Designing a nanobody against an NTF2 family protein

The target is a nuclear transport factor 2 (NTF2) family protein from Bacillaceae, possibly one domain of a larger chain.

Target sequence: MDTIQEVLDQYYKSWNEGFKSKNGDDIRKYLSKSFIGFWGNSNLNHPEQYDYHYDINAVLQQYDENTEMTLEPLSITERNNGDEHIILGTKVSIINGSPAYAKCMFIWRREENNWKLLREFIEIEK

The binder is a 122-residue nanobody, with this starting sequence: QVQLQESGGGLVQPGGSLTLSCAASGYTKGIISMGWFRQAPGKENEGVAAIEVSDGSTTYADSVKGRFTISRDNAKDTVYLRMNSLKPEDTAIYYCASEAMFPGIPSILTYWGQGTQVTVSS

The predicted pose of the binder on its target:
Amino acid sequence: MDTIQEVLDQYYKSWNEGFKSKNGDDIRKYLSKSFIGFWGNSNLNHPEQYDYHYDINAVLQQYDENTEMTLEPLSITERNNGDEHIILGTKVSIINGSPAYAKCMFIWRREENNWKLLREFIEIEK
Amino acid sequence: QVQLQESGGGLVQPGGSLTLSCAASGYTKGIISMGWFRQAPGKENEGVAAIEVSDGSTTYADSVKGRFTISRDNAKDTVYLRMNSLKPEDTAIYYCASEAMFPGIPSILTYWGQGTQVTVSS
């Protein structure tokens, strides 16, 4: 079973390959079937919600093939007897040569000997 | 891709009215705001009006307050700019703009239409 750091590296590699192929199938493999994501900023009363079925291909098509995405972790905390990791960090994307940032929280869960992304919360700094 | 198409521009006499529309198409789920900018010959691009998708709040340039109204049809991803009491100074190309954000990506993208001409002259 890969470590959480190895899985994070593979996950963001799948996004970076997806920006080129416009195919999100390899990205979706990292999502729990119970995945729920939230994103917004502090001006929103109700952050947007998306789930396992969100249209990753449509998202990839909004960005050119030179788009890059990484995570700068601030902390990784275990819970539920090591079956889950809580990750706080800054997601960094290079879009048209310029960096964009979001403060993020993620929960990764062990499912059938694989780490799966269960929850994400992305806060855009605006 | 989000695409924006303006319509409703034209020639009108001073004191007249026009309504511009801007229809968004493509992957519109990510749109967080829509608005209007204008550019008169020899002048800088000027923000005119904007509306937030989440709560419908609006902002206006001082030069158009009380005369222009922005509104949104949520069901059709369309915004309207109702322009009343038009003046020759309102003559410009009017551009629709939208901001969008998409799941998983930490950025806001801005999209622009091709523009529609409004001419106010006697």

Both chains are numbered sequentially, without antibody conventions. The target's site includes helical residues Trp15, Phe19, Val59 and Gln62, strand residues Trp39, Tyr50, Met69, Lys91 and Ser93, and loop residues Tyr54, Tyr63 and Lys126. The nanobody reaches it mainly through its third binding loop, CDR3.

All structures and outcomes here are model predictions, not measurements. Each round mutates the binder and compares it with the reference, the best design so far.

Round 1. Together, the CDR3 mutations Ile105→Val, Leu109→Ile and Tyr111→Trp are predicted to leave binding about unchanged. The shorter Val105 still rests on the target's Trp15, Phe19 and Tyr63 but loses Val59 and Met69. Ile109 keeps leucine's partners, Gln62 and Tyr63. Trp111 gives up a hydrogen bond to Gln62, which the binder's Tyr27 now leans against. The starting design remains the reference.

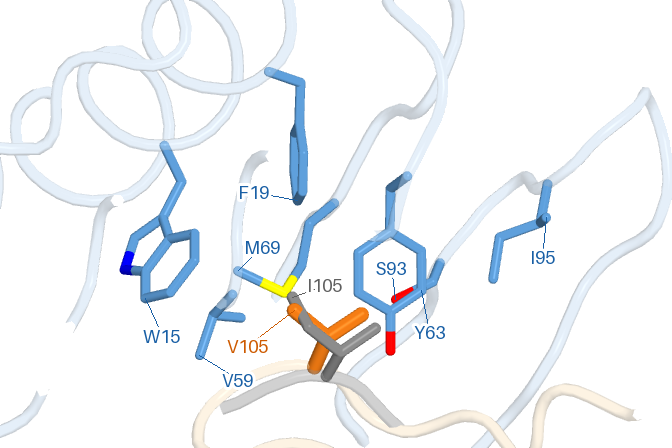
Ile105→Val near the target's Trp15, Phe19 and Tyr63, with the old side chain gray, the new one orange and target residues blue. Throughout, dashed lines are the polar contacts of just the one model drawn; a bond that most other predictions lack is treated as absent in the text.

Round 2. With Tyr111→Met alone, the binder is expected to hold about as tightly as before. Methionine cannot replace the tyrosine's hydrogen bond to the target's Gln62 and finds no lasting contact, so that bond seems dispensable. The reference stands.

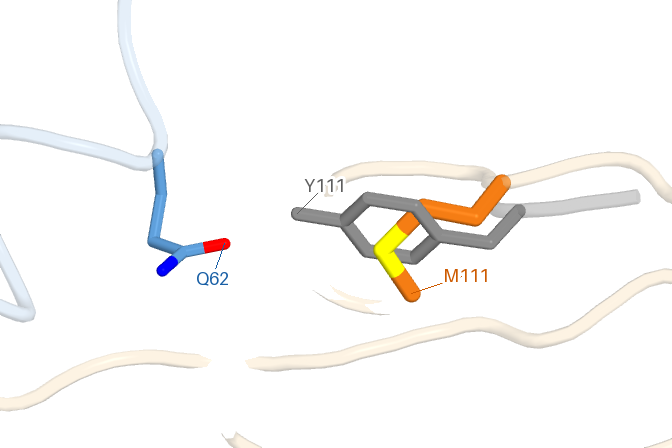
Tyr111→Met beside the target's Gln62.

Round 3. The CDR3 variant Ser107→Gly is modelled as affinity-enhancing. Serine only grazes the target's Tyr63, Ile95, Ala100 and Ile124, and glycine's contacts are similarly faint. However, the binder's neighbouring Pro106 gains a backbone hydrogen bond to the target's Ser93. Removing the side chain probably lets the loop settle against this strand. This variant becomes the reference.

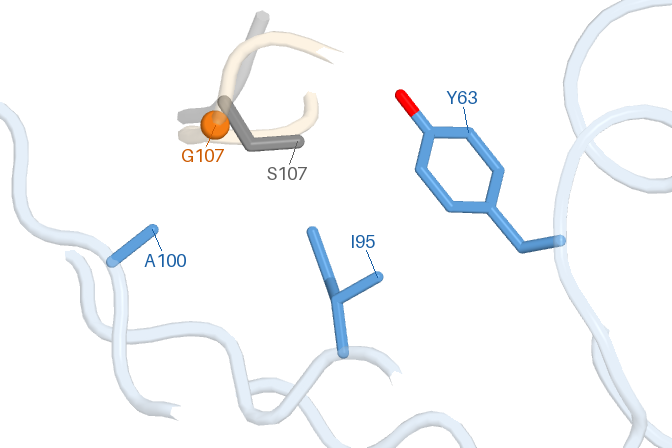
Ser107→Gly near the target's Tyr63, Ile95 and Ala100.

Round 4. The Gly104→Lys variant is predicted to associate far less readily than the reference. Glycine, in mid-CDR3, makes backbone hydrogen bonds to the target's Tyr50 and Lys91. Lysine keeps the Lys91 bond, lies against Trp15, Tyr50, Tyr54 and Ile122, and forms a salt bridge with Glu120. Meanwhile, the binder's Phe102 loses Val59 and Tyr63, and its Pro103 loses Tyr50. Burying a charge among aromatic rings may cost more than the salt bridge repays. Glycine stays.

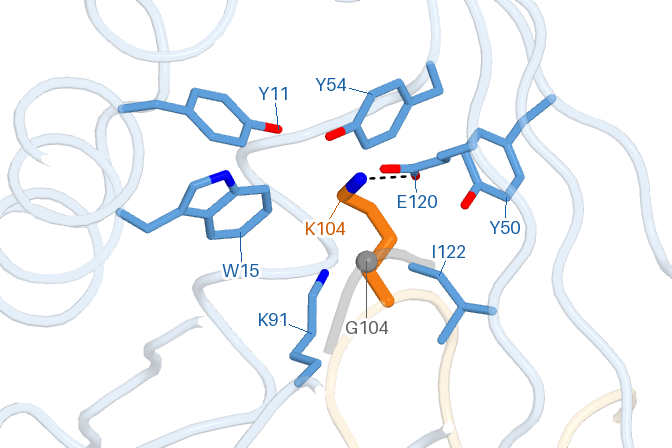
Gly104→Lys among the target's Trp15, Tyr50, Lys91 and Glu120.

Round 5. The binder bearing Gly104→Phe, Ile105→Leu and Tyr111→Gln is computed to perform much like the reference. Phe104 keeps the backbone bond to the target's Lys91 and nestles against Trp15, Leu31, Phe35, Tyr50 and Ile56. Leu105 loses Val59, and Gln111 makes no stable contact. There appears to be room for an uncharged ring at 104, at least in this combination. The reference is unchanged.

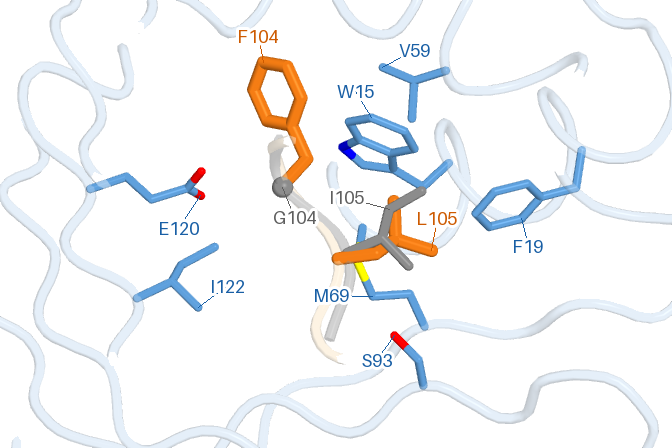
Gly104→Phe and Ile105→Leu near the target's Trp15, Phe19, Val59 and Met69.

Round 6. Gly104→Arg is predicted to weaken binding greatly. No reliable bound arrangement emerges to compare with glycine's backbone bonds. Since lysine also fares badly while phenylalanine is accommodated, positive charge is a likelier obstacle than bulk. Glycine is retained.

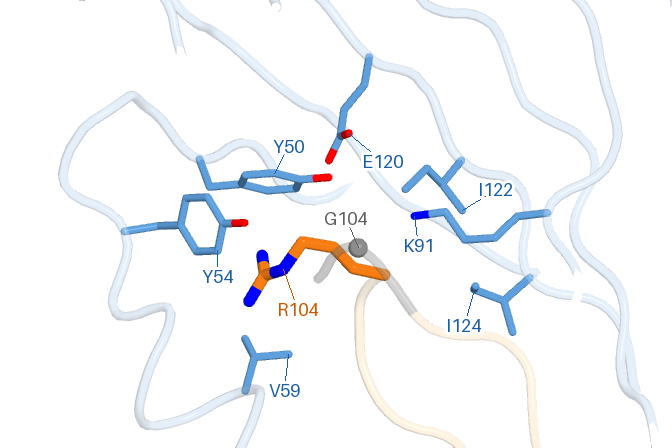
Gly104→Arg near the target's Tyr50, Lys91 and Glu120.

Round 7. Thr110→Asp is expected to leave the binder's grip much as it is. Neither side chain at this CDR3 position stays in touch with the target, which probably explains why the added charge matters little. The reference stands.

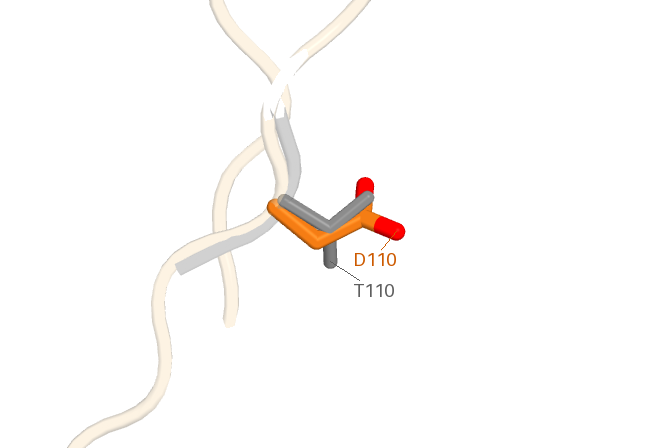
Thr110→Asp, with no target residue close enough to draw.

Round 8. The CDR3 variant combining Glu99→Tyr, Ile105→Arg and Gly107→Met is modelled as strongly affinity-lowering. It cannot be placed reliably on the target. In the reference, Glu99 has no persistent contact, whereas Ile105 sits among the target's Trp15, Phe19, Val59, Tyr63 and Met69. Arginine is a poor chemical match for that hydrophobic pocket, and methionine may crowd the loop, but their effects cannot be separated. None is kept.

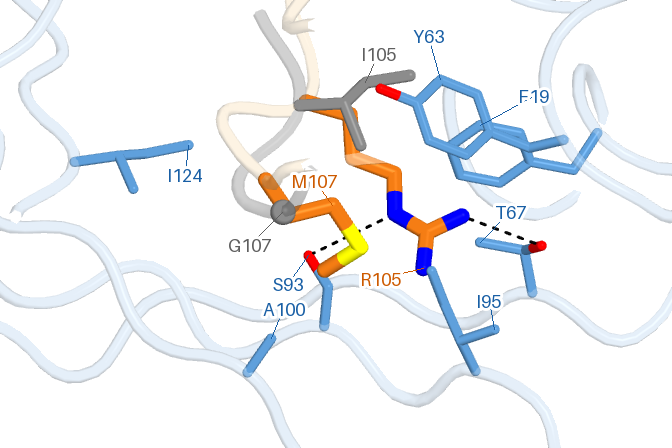
Ile105→Arg and Gly107→Met near the target's Phe19, Tyr63, Ile95 and Ala100.

Round 9. The Pro106→Thr variant is predicted to associate less readily than the reference. Threonine preserves this CDR3 residue's packing against the target's Lys91, Ala100, Tyr101 and Ala102, but loses both the packing and the backbone hydrogen bond at Ser93. Proline's ring plausibly holds the backbone in position for that bond. Proline stays.

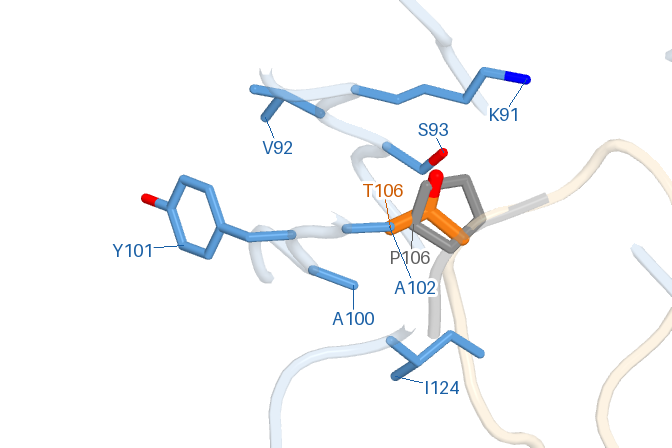
Pro106→Thr against the target's Lys91, Ser93, Ala100 and Ala102.

Round 10. The binder bearing only Ile105→Leu underperforms the reference in the prediction. Leucine keeps the target's Trp15, Phe19, Tyr63 and Met69 but loses Val59, and the binder's Pro106 loses its bond to Ser93. Moving the side-chain branch away from the backbone may shift the loop; the accompanying mutations in round 5 could have masked this cost. The reference stands.

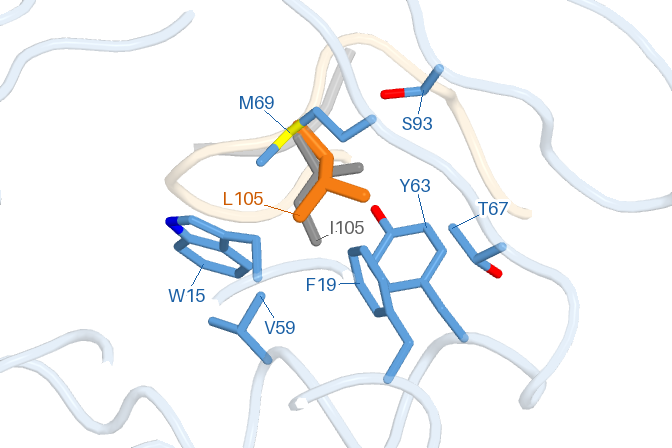
Ile105→Leu among the target's Trp15, Phe19, Val59, Tyr63 and Met69.

Round 11. Phe102→His, in CDR3, is predicted to leave binding roughly unchanged. The smaller, more polar ring still lies against the target's Gln62 and Tyr63 but no longer reaches Val59. A large hydrophobic group seems unnecessary here. The reference is kept.

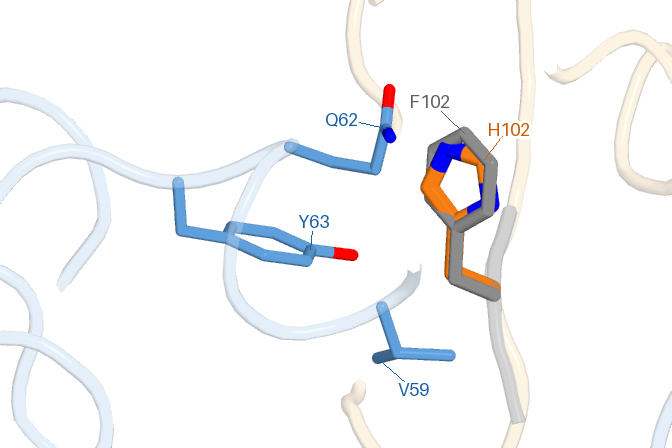
Phe102→His beside the target's Val59, Gln62 and Tyr63.

Round 12. With Ile105→Leu, Gly107→Gln and Tyr111→Phe, the binder is expected to hold far less tightly. No dependable complex is obtained. Leucine is already unfavourable alone, and glutamine adds bulk where glycine skims the target's Ser93, Ile95 and Ala100. Both may contribute, although the cause is unresolved. The set is dropped.

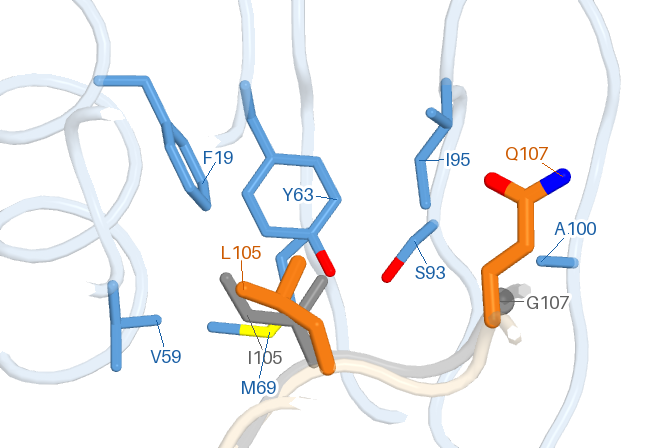
Ile105→Leu and Gly107→Gln near the target's Phe19, Tyr63, Ser93 and Ile95.

Round 13. The variant combining Gly30→Phe, Met101→Val and Ile105→Val is modelled as affinity-enhancing. In the first binding loop, CDR1, Phe30 meets the target's Trp39, where glycine had no regular partner. In CDR3, Val101 keeps Trp39 and Ile124 while releasing Gly40. Val105 loses Val59 but otherwise fills the same pocket and, like isoleucine, branches next to the backbone. The new aromatic contact may help, but credit belongs to the set, which becomes the reference.

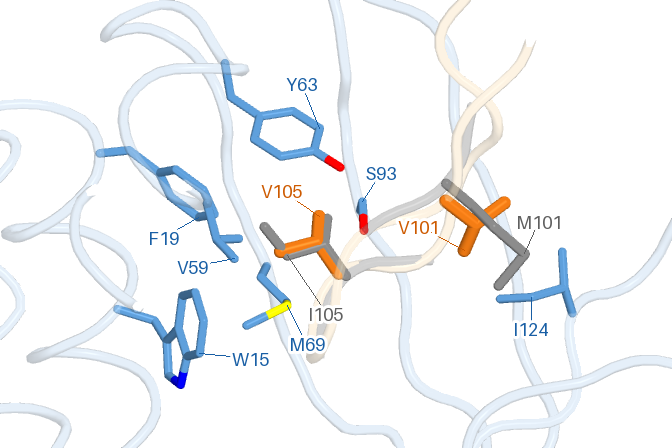
Ile105→Val and Met101→Val near the target's Trp15, Phe19, Met69 and Ile124.

Round 14. The variant with Tyr27→Val, Pro103→Ser and Ile108→Leu is predicted to associate far less readily. Val27, in CDR1, loses tyrosine's packing on the target's Ala58. In CDR3, Ser103 keeps Tyr50 and Tyr54 but loses Val59, while Leu108 merely brushes Lys126. The binder's Val105 also loses Met69, and Pro106 its bond to Ser93. Replacing a proline may loosen the loop, though this is not tested alone. Despite new salt bridges from the binder's Glu52 and Glu99 to Lys126, the set is discarded.

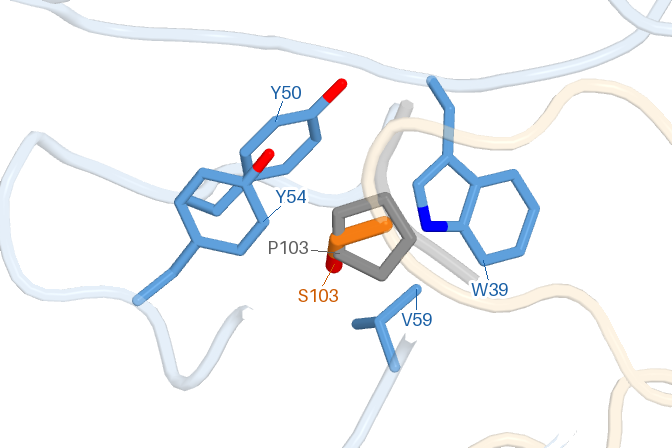
Pro103→Ser near the target's Trp39, Tyr50, Tyr54 and Val59.

Round 15. The binder bearing Phe30→Asp, Ile32→Met and Leu109→Asp is computed to fall far below the reference. Its position on the target is uncertain. In the reference, the CDR1 residues Phe30 and Ile32 rest on the target's Trp39, and Leu109 on Gln62 and Tyr63. Aspartates are unlikely to replace such nonpolar packing, though no single mutation can be blamed. The reference stands.

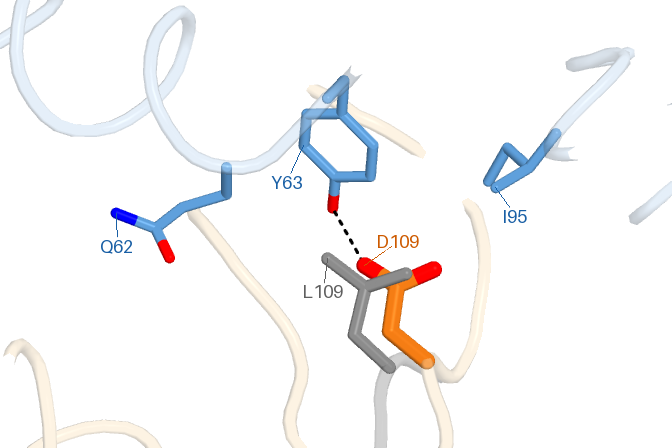
Leu109→Asp near the target's Gln62, Tyr63 and Ile95.

Round 16. Phe102→Thr is predicted to strengthen binding. Threonine retains the packing against the target's Val59, Gln62 and Tyr63 and adds a hydrogen bond to Tyr63. The binder's Phe30 gains Ala58 and Val59, and its framework Gln1 bonds to the backbone of Gln62, although Leu109 loses that residue. The smaller side chain probably makes room for Phe30 while supplying a bond that neither phenylalanine nor histidine makes. This variant becomes the reference.

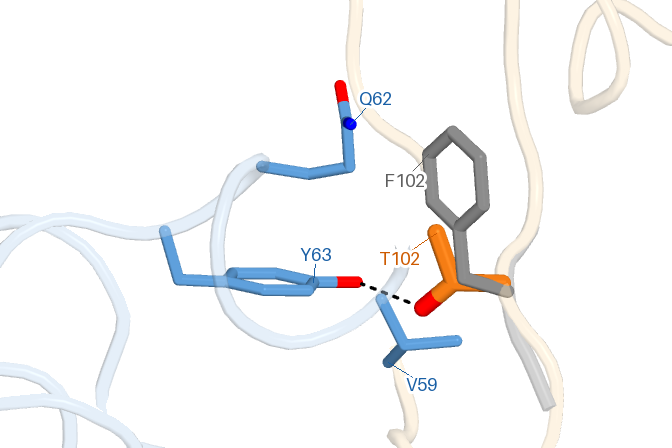
Phe102→Thr beside the target's Val59, Gln62 and Tyr63.

Round 17. With Tyr111→Arg, the binder is expected to hold about as tightly as before. Arginine only grazes the target's Gln62, and the hydrogen bonds to it from the binder's positions 111 and 1 disappear. The binder's Glu52 gains a salt bridge to Lys126. Position 111 again looks permissive, and tyrosine stays.

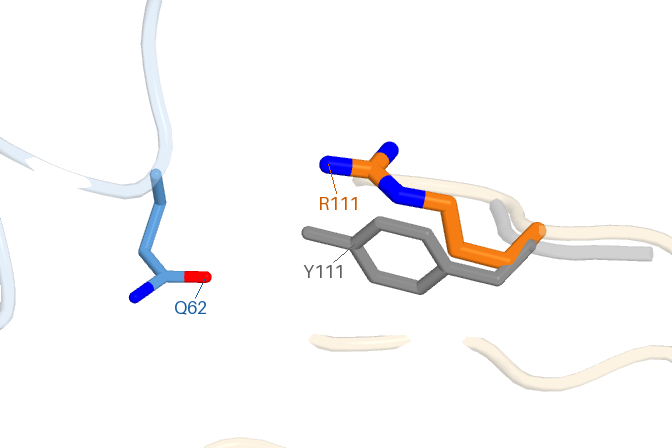
Tyr111→Arg beside the target's Gln62.

Round 18. The CDR3 variant Ile108→Glu is modelled as affinity-lowering. Packing against the target's Lys126 becomes a salt bridge. The binder's Leu109 regains Gln62, while Gln1 loses its bond there. Pairing with a flexible terminal lysine may not repay the lost packing and the cost of stripping water from glutamate. Isoleucine is retained.

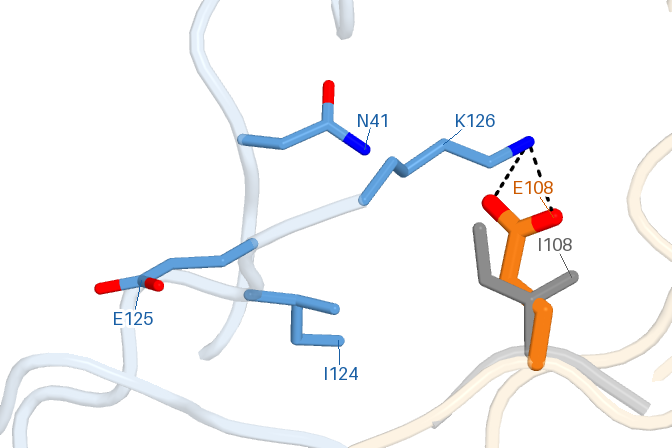
Ile108→Glu near the target's Ile124, Glu125 and Lys126.

The best design is that of round 16, carrying Gly30→Phe, Met101→Val, Phe102→Thr, Ile105→Val and Ser107→Gly. It is predicted to bind far better than the starting design, with a confidently modelled interface.

Final sequence: QVQLQESGGGLVQPGGSLTLSCAASGYTKFIISMGWFRQAPGKENEGVAAIEVSDGSTTYADSVKGRFTISRDNAKDTVYLRMNSLKPEDTAIYYCASEAVTPGVPGILTYWGQGTQVTVSS

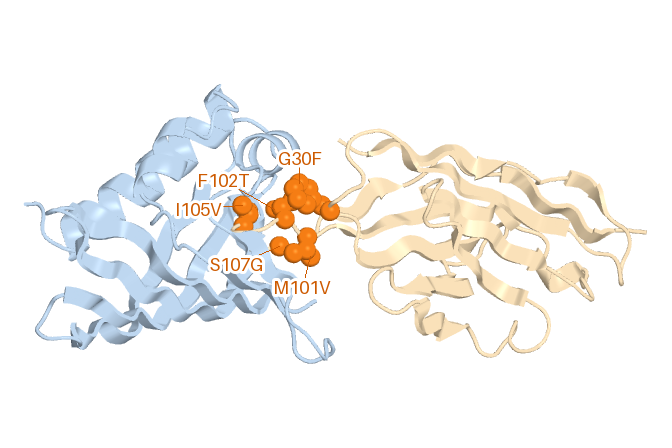
The final complex, with the target pale blue, the binder pale orange and side chains that differ from the start as orange spheres.

For this target, the predictions favor an interface carried by an uncharged CDR3 stretch from 101 to 107. Position 105 suits valine or isoleucine in the pocket formed by the target's Trp15, Phe19, Tyr63 and Met69. The binder's Pro106 and Gly107 support a backbone bond to the target's Ser93, and Gly104 makes another to Lys91. Proline at 103 covers Tyr50, Tyr54 and Val59, while threonine at 102 both packs and hydrogen bonds with Tyr63. Hydrophobic residues at binder positions 27, 30, 32 and 101 extend the interface over the target's Ala58, Val59, Trp39 and Ile124, though their individual contributions are untested. Positions 110 and 111 tolerate change.

The predictions disfavor positive charge at 104, leucine alone at 105, threonine at 106 and glutamate at 108. Combinations that put long side chains at 107 or charges at 30, 105 or 109 also fare badly. Overall, they favor close nonpolar packing and well-placed hydrogen bonds over added salt bridges.